Editing a minibinder against a Nannocystis DUF664 domain-containing protein

The target was a DUF664 domain-containing protein from Nannocystis: MAPRYRLFALLAETQPDGAALARRLTDLDAEALLELAADVVDASADVRSSWEGPLDASGKYYWSEDSTEDLTGWIVAQGEAFWRAAVGASDEQLMALAPEYHRERADGRSARWNGRTPHLGGLVHAAYTARFADVEDYFDGLARVLDARAGDHA

The starting minibinder was: DEEEQEEELMFSLERILRRIFRLILKIYRQRRRGKPISKKKIRKVMELMEEFIELMEEFKKNAGPDSADDLEYFYAEFKYLIKLFDKIVNR

Predicted starting complex, target first:
Amino acid sequence: MAPRYRLFALLAETQPDGAALARRLTDLDAEALLELAADVVDASADVRSSWEGPLDASGKYYWSEDSTEDLTGWIVAQGEAFWRAAVGASDEQLMALAPEYHRERADGRSARWNGRTPHLGGLVHAAYTARFADVEDYFDGLARVLDARAGDHA
Amino acid sequence: DEEEQEEELMFSLERILRRIFRLILKIYRQRRRGKPISKKKIRKVMELMEEFIELMEEFKKNAGPDSADDLEYFYAEFKYLIKLFDKIVNR
């Protein structure tokens, strides 16, 4: 069975090496890069798209929509198994991930990558722009792919 | 220490650029689907752009001679996002 998002196959082939991931992106054509960018967006939204979490017991943390999207992007980048567990997780279970996420933000050390967890959207954007900016604007291309997936008539 | 602080600034700058991009994309897709544009999201884009400028000035003060390419990258990406934001606001 193929994974739900092709992105996860690429992560499986390159983890824990972010430089290897970046190099693999340079071999892909424009449409493949746009599909990967859309995978990041859609996989992130599958976890949560507009969740605002509660403050912690000490009242020190508040999840905004923007913070949620940083968290879900981080979750996607951990790989398919981690992502699948998060998609099925309750809000309480997702909040249990917050300490690991915050530790990495503070010390820059991932459990699953050498160094920091890659910024997948940024890496794909950079790879696209390096070679295909004059073919189709990245923003326009990504919006087109995402709208096709959502079904514009829906 | 100063190299770690510069790396942290660059990471933060990249994160802000990604947040701005995501918000612009959401606003654009809402317009294409005929939905009301979120004034909250527009204000958030403007706040993030202000934050980027402040952090970029801090990066510029701390930038070594080897950071000229990074400075050009961040300014180019920011200009691109400003053009996108103007496009969605005026369309």

All structures and changes in binding described here were predicted by computer, not measured.

The first variant put serine in place of Tyr80, in the binder's third helix. Predicted binding was greatly reduced, and no reliable binding mode emerged. The tyrosine had packed against and hydrogen-bonded to the target's Asp137. Serine keeps a hydroxyl but probably lacks the reach and bulk to do the same. The starting design remained the parent, the best design so far.

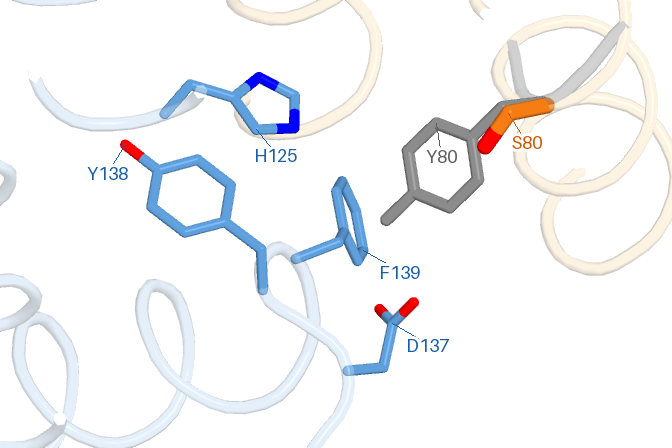
Serine in place of Tyr80, overlaid on the parent's pose near target Asp137 and Phe139, with the old side chain gray, the new orange and target residues blue. Only one of the repeated predictions is pictured each time, with dashes for its possible hydrogen bonds; only those that persist from model to model count as bonds in the text.

The second variant had glutamine in place of Arg18, lysine in place of Arg19 and glutamine in place of Lys39. It was a better predicted binder and became the parent. In the first helix, Gln18 retained the arginine's packing on target Gly122, added packing on His119 and hydrogen-bonded to His125. Lys19 formed salt bridges with target Asp66 and Asp70, where arginine had engaged only Asp70. Position 39 had no lasting contact. Either first-helix edit could have helped.

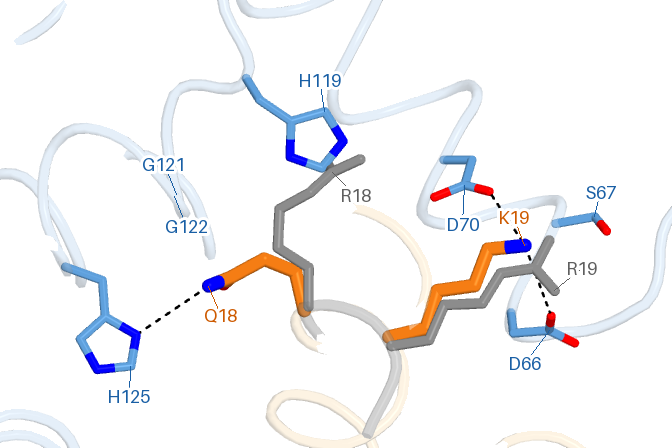
Gln18 and Lys19 in place of arginines, with target Asp66, Asp70, His119 and His125.

Glycine in place of Arg15, isoleucine in place of Phe21 and leucine in place of Lys44 gave a much poorer predicted binder, with no dependable pose. The edits removed the charges that paired Arg15 with target Asp70 and Lys44 with Asp66. They also took away a ring that had rested against target His125, Tyr138, Phe139 and Leu142.

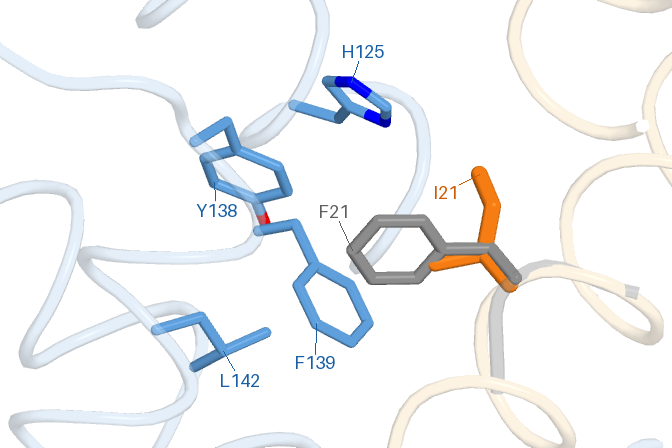
Isoleucine in place of Phe21, overlaid on the parent's pose beside target His125, Tyr138, Phe139 and Leu142.

With asparagine in place of Arg15, phenylalanine in place of Tyr28 and lysine in place of Arg33, predicted binding fell sharply. The binder shifted, and Asn15 kept neither the arginine's salt bridge to target Asp70 nor its packing on His119. Phe28 still lay against target Phe139 and Ala143, and Arg33 had only grazed the target, so position 15 was the likeliest cause.

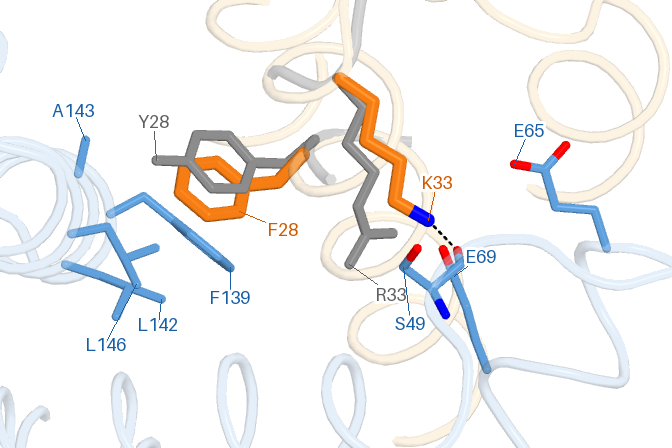
Phe28 and Lys33 in place of tyrosine and arginine, with the parent overlaid on the new pose and target Phe139 and Ala143 shown.

Phenylalanine in place of Leu84, in the third helix, improved predicted binding. Leucine had touched only the target's Phe139, whereas the larger ring also reached Asp137, probably covering this surface more fully. Elsewhere, the binder's Glu14 gained packing on target His119, while its Arg15 lost that contact and the salt bridge to Asp70. This variant became the parent.

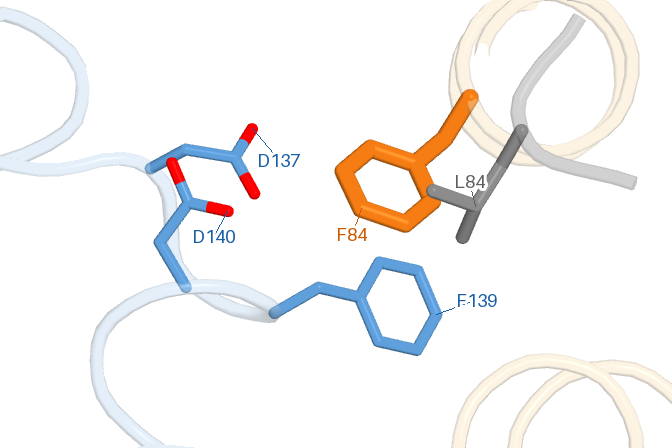
Phenylalanine in place of Leu84, beside target Asp137, Phe139 and Asp140.

The next variant combined threonine in place of Glu8, tryptophan in place of Phe11 and valine in place of Tyr80. It was a far poorer predicted binder. Position 8 stayed marginal, and Trp11 traded packing on target His119 for Tyr101 and Arg105. Val80 lost the tyrosine's hydrogen bond to target Asp137 and its close packing, consistent with the earlier serine result.

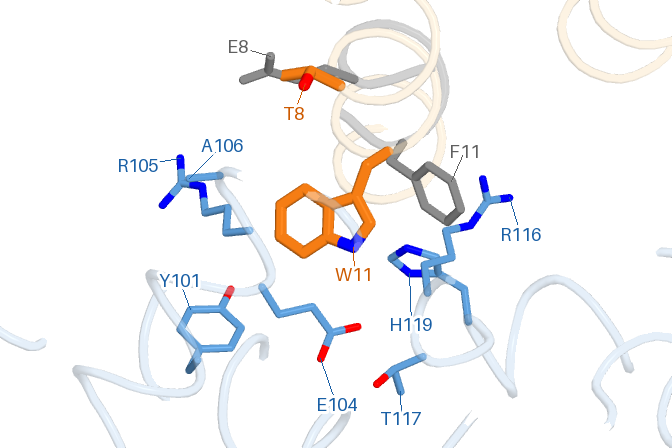
Trp11 and Thr8 in place of phenylalanine and glutamate, with target Tyr101, Arg105, Ala106 and Arg116.

Phenylalanine in place of Arg15, valine in place of Ile24 and glutamate in place of Lys26 greatly reduced predicted binding and left the pose uncertain. Arg15 had packed on target Asp70, and Ile24 on Phe139. Lys26 had paired with target Glu69, so reversing its charge probably turned attraction into repulsion.

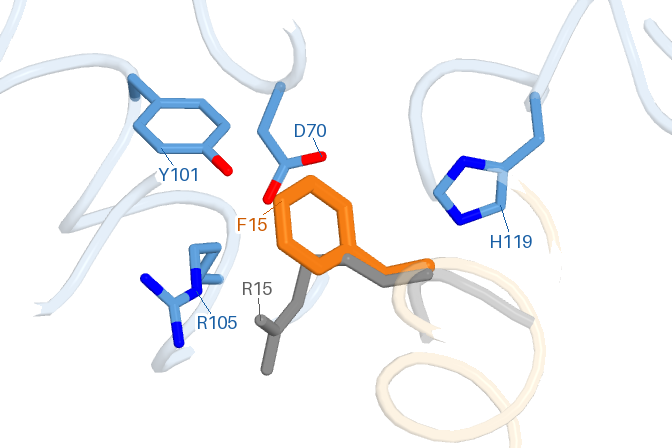
Phenylalanine in place of Arg15, overlaid on the parent's pose near target Asp70, Arg105 and His119.

Aspartate in place of Phe11, lysine in place of Arg32 and isoleucine in place of Met49 produced a better predicted binder, which became the parent. Phe11 had packed on target Arg116 and His119. Asp11 formed salt bridges with Arg105 and Arg116 and hydrogen-bonded to His119, a good chemical match for this basic patch. Lys32 preserved the salt bridge to target Asp147, and position 49 stayed outside the interface. Asp11 was the most plausible source of the gain, though it was not tested alone.

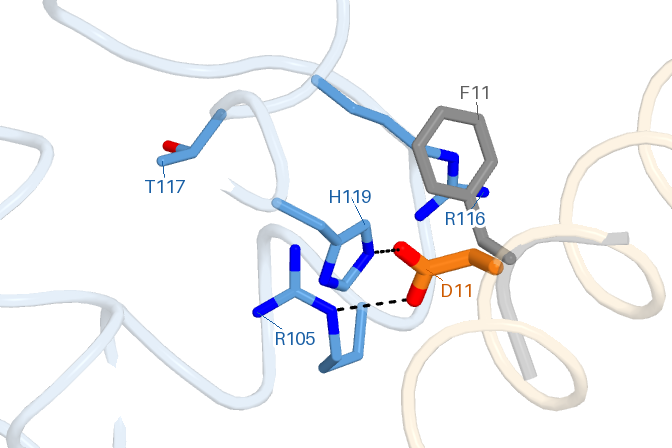
Aspartate in place of Phe11, with target Arg105, Arg116 and His119.

Predicted binding dropped steeply with lysine in place of Arg15, isoleucine in place of Phe21 and valine in place of Leu81. Lys15 still touched target His119 but lost the packing on Arg105 and lay near the like-charged Arg116. Ile21 and Val81 both contacted target Phe139, but Ile21 missed Tyr138, and the binder's Tyr80 lost packing on Asp137. Preserving charge and hydrophobicity was apparently not enough.

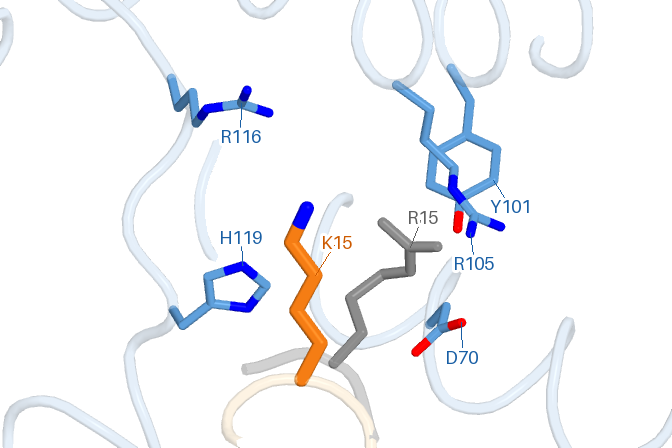
Lysine in place of Arg15, with target Arg105, Arg116 and His119.

Leucine in place of Ile24, valine in place of Leu25 and glutamate in place of Arg29 made a much poorer predicted binder that could not be placed reliably. Ile24 and Leu25 had both packed on target Phe139, with Leu25 also reaching Leu142 and Ala143. Valine may have fallen short there, while Glu29 put an acid where arginine had paired with target Asp147.

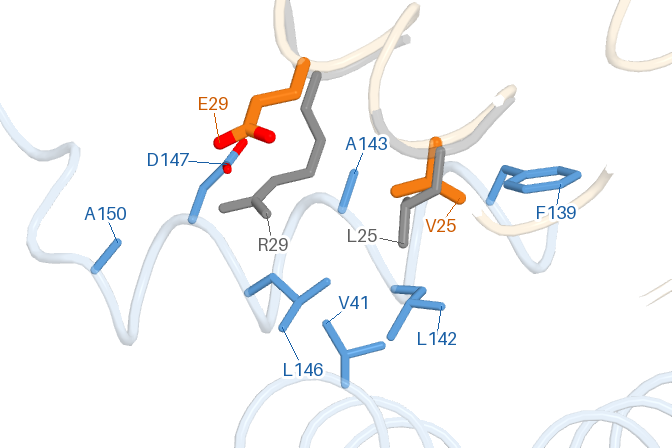
Glu29 and Val25 in place of arginine and leucine, overlaid on the parent's pose near target Phe139, Leu142 and Asp147.

Another variant carried glutamate in place of Gln18, arginine in place of Lys32 and aspartate in place of Glu77. Predicted binding was far weaker, with no settled pose. Arginine at 32 had paired with target Asp147 in earlier parents, making it an unlikely cause. Glu18 added charge at the edge of target Gly121 and Gly122, and the shorter Asp77 may have missed the glutamate's hydrogen bond to target His125.

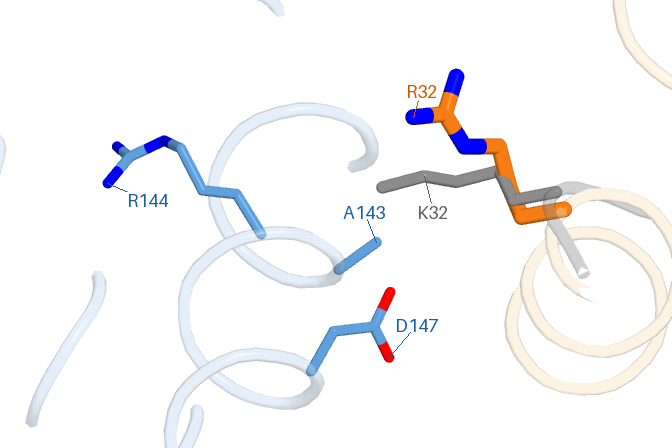
Arginine in place of Lys32, overlaid on the parent's pose near target Ala143, Arg144 and Asp147.

Valine in place of Asp11, glycine in place of Lys32 and tryptophan in place of Tyr80 also reduced predicted binding greatly. The binder sat differently, without the salt bridges from position 11 to the target's arginines or from position 32 to Asp147. Trp80 still hydrogen-bonded to target Asp137, but lost the packing on His125 and a hydrogen bond to the Phe139 backbone.

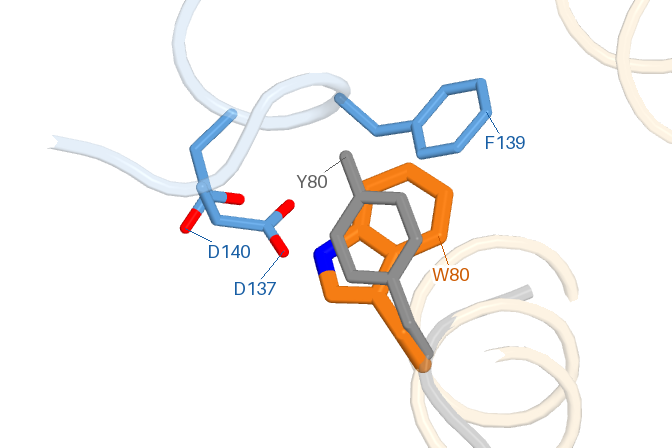
Tryptophan in place of Tyr80 near target Asp137 and Phe139, with the parent overlaid on the new pose.

Methionine in place of Arg15, lysine in place of Arg22 and phenylalanine in place of Arg29 yielded a far poorer predicted binder of uncertain placement. Arg22 had bridged target Glu69 and Asp70 while hydrogen-bonding to the Asp66 backbone, a network that lysine's single amino group might not sustain. Met15 changed the side chain resting on target Arg105 and His119, and Phe29 could not pair with Asp147.

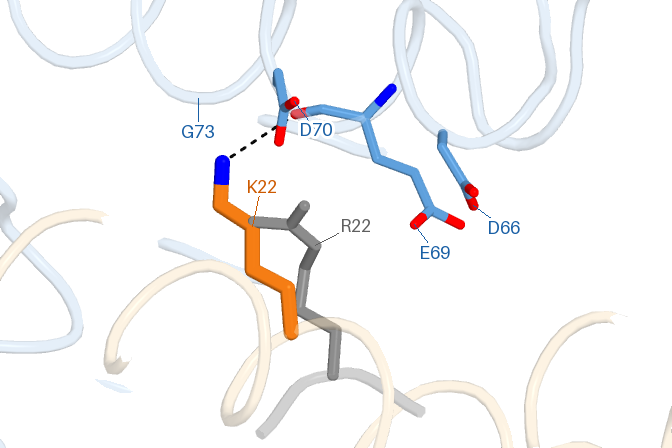
Lysine in place of Arg22, with target Asp66, Glu69 and Asp70.

Glycine in place of Arg15, now as the only edit, greatly reduced predicted binding. Packing on target Arg105 and His119 disappeared, the binder shifted, and its Tyr28, Arg29 and Tyr80 each lost a contact. Despite the like charge of target Arg105, the arginine apparently helped to seat the binder. Glycine may also have loosened the helix.

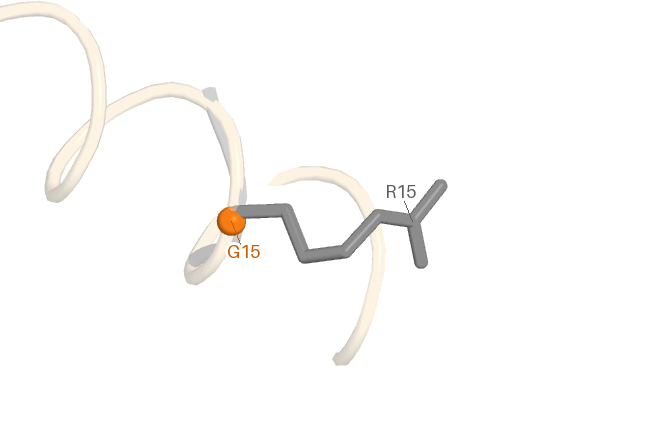
Glycine in place of Arg15, with the parent overlaid on the new pose.

With isoleucine in place of Arg15, histidine in place of Arg22 and alanine in place of Leu81, predicted binding was much reduced and no convincing complex formed. Besides removing Arg15, the edits put a shorter, mostly neutral side chain opposite target Glu69 and Asp70 and trimmed one that had packed on Phe139.

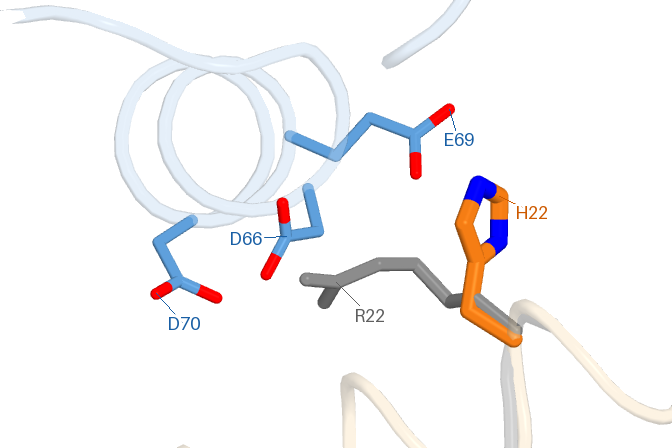
Histidine in place of Arg22, overlaid on the parent's pose near target Asp66, Glu69 and Asp70.

Glutamine in place of Glu7, histidine in place of Phe21 and tryptophan in place of Leu81 gave a much poorer predicted binder, again without a reliable pose. Glu7 had merely brushed target Arg116, but Phe21 and Leu81 had both packed on Phe139. Histidine may have been too polar for that patch, or tryptophan too bulky.

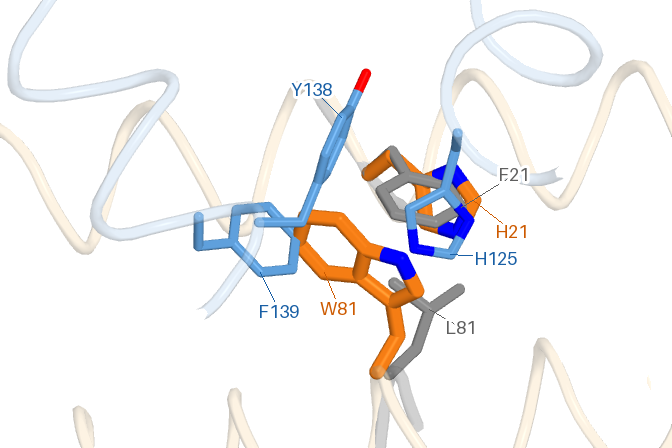
His21 and Trp81 in place of phenylalanine and leucine, overlaid on the parent's pose near target Tyr138 and Phe139.

Glutamate in place of Asp11, arginine in place of Lys44 and lysine in place of Glu77 sharply reduced predicted binding. The binder adopted another pose, with Lys77 paired to target Asp137 where glutamate had hydrogen-bonded to His125. Although positions 11 and 44 kept their charges, both lost their salt bridges, perhaps because the charge reversal at 77 drew the binder out of register.

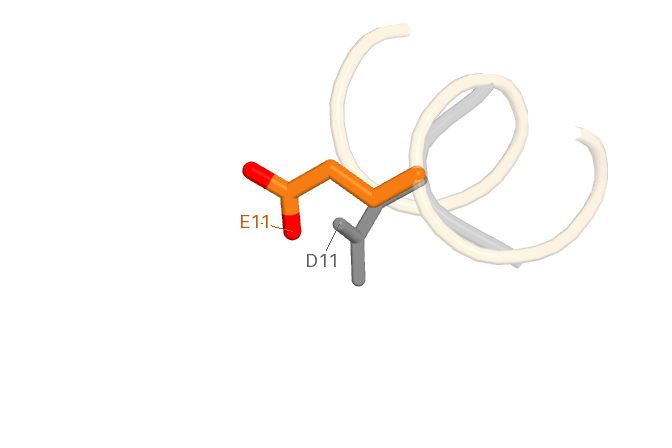
Glutamate in place of Asp11, with the parent overlaid on the new pose.

The best design carried Asp11, Gln18, Lys19, Lys32, Gln39, Ile49 and Phe84. It was a far better predicted binder than the starting design, with a confidently modelled interface. Its sequence was: DEEEQEEELMDSLERILQKIFRLILKIYRQRKRGKPISQKKIRKVMELIEEFIELMEEFKKNAGPDSADDLEYFYAEFKYLIKFFDKIVNR

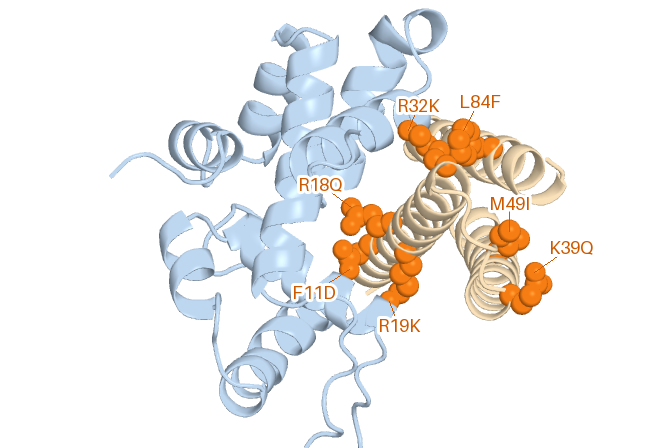
The final complex, with the target pale blue, the binder pale orange and side chains differing from the start as orange spheres.

The predictions favored hydrophobic packing around the target's Phe139, supplied by the binder's Phe21, Ile24, Leu25, Tyr28, Leu81 and Phe84. Beside these, binder Tyr80 offered both a ring and a hydrogen bond to target Asp137, and Glu77 bonded to His125. Basic side chains at binder positions 19, 22, 26 and 44 suited the target's Glu65, Asp66, Glu69 and Asp70, as those at 29 and 32 suited Asp147. The target's Arg105, Arg116 and His119 were best met by aspartate at 11, with arginine retained at 15.

Single edits argued most directly against cutting back Tyr80 or Arg15. Combined edits suggested, less certainly, avoiding acids opposite the target's acidic patches, a positive charge at 77, and smaller or more polar side chains around target Phe139.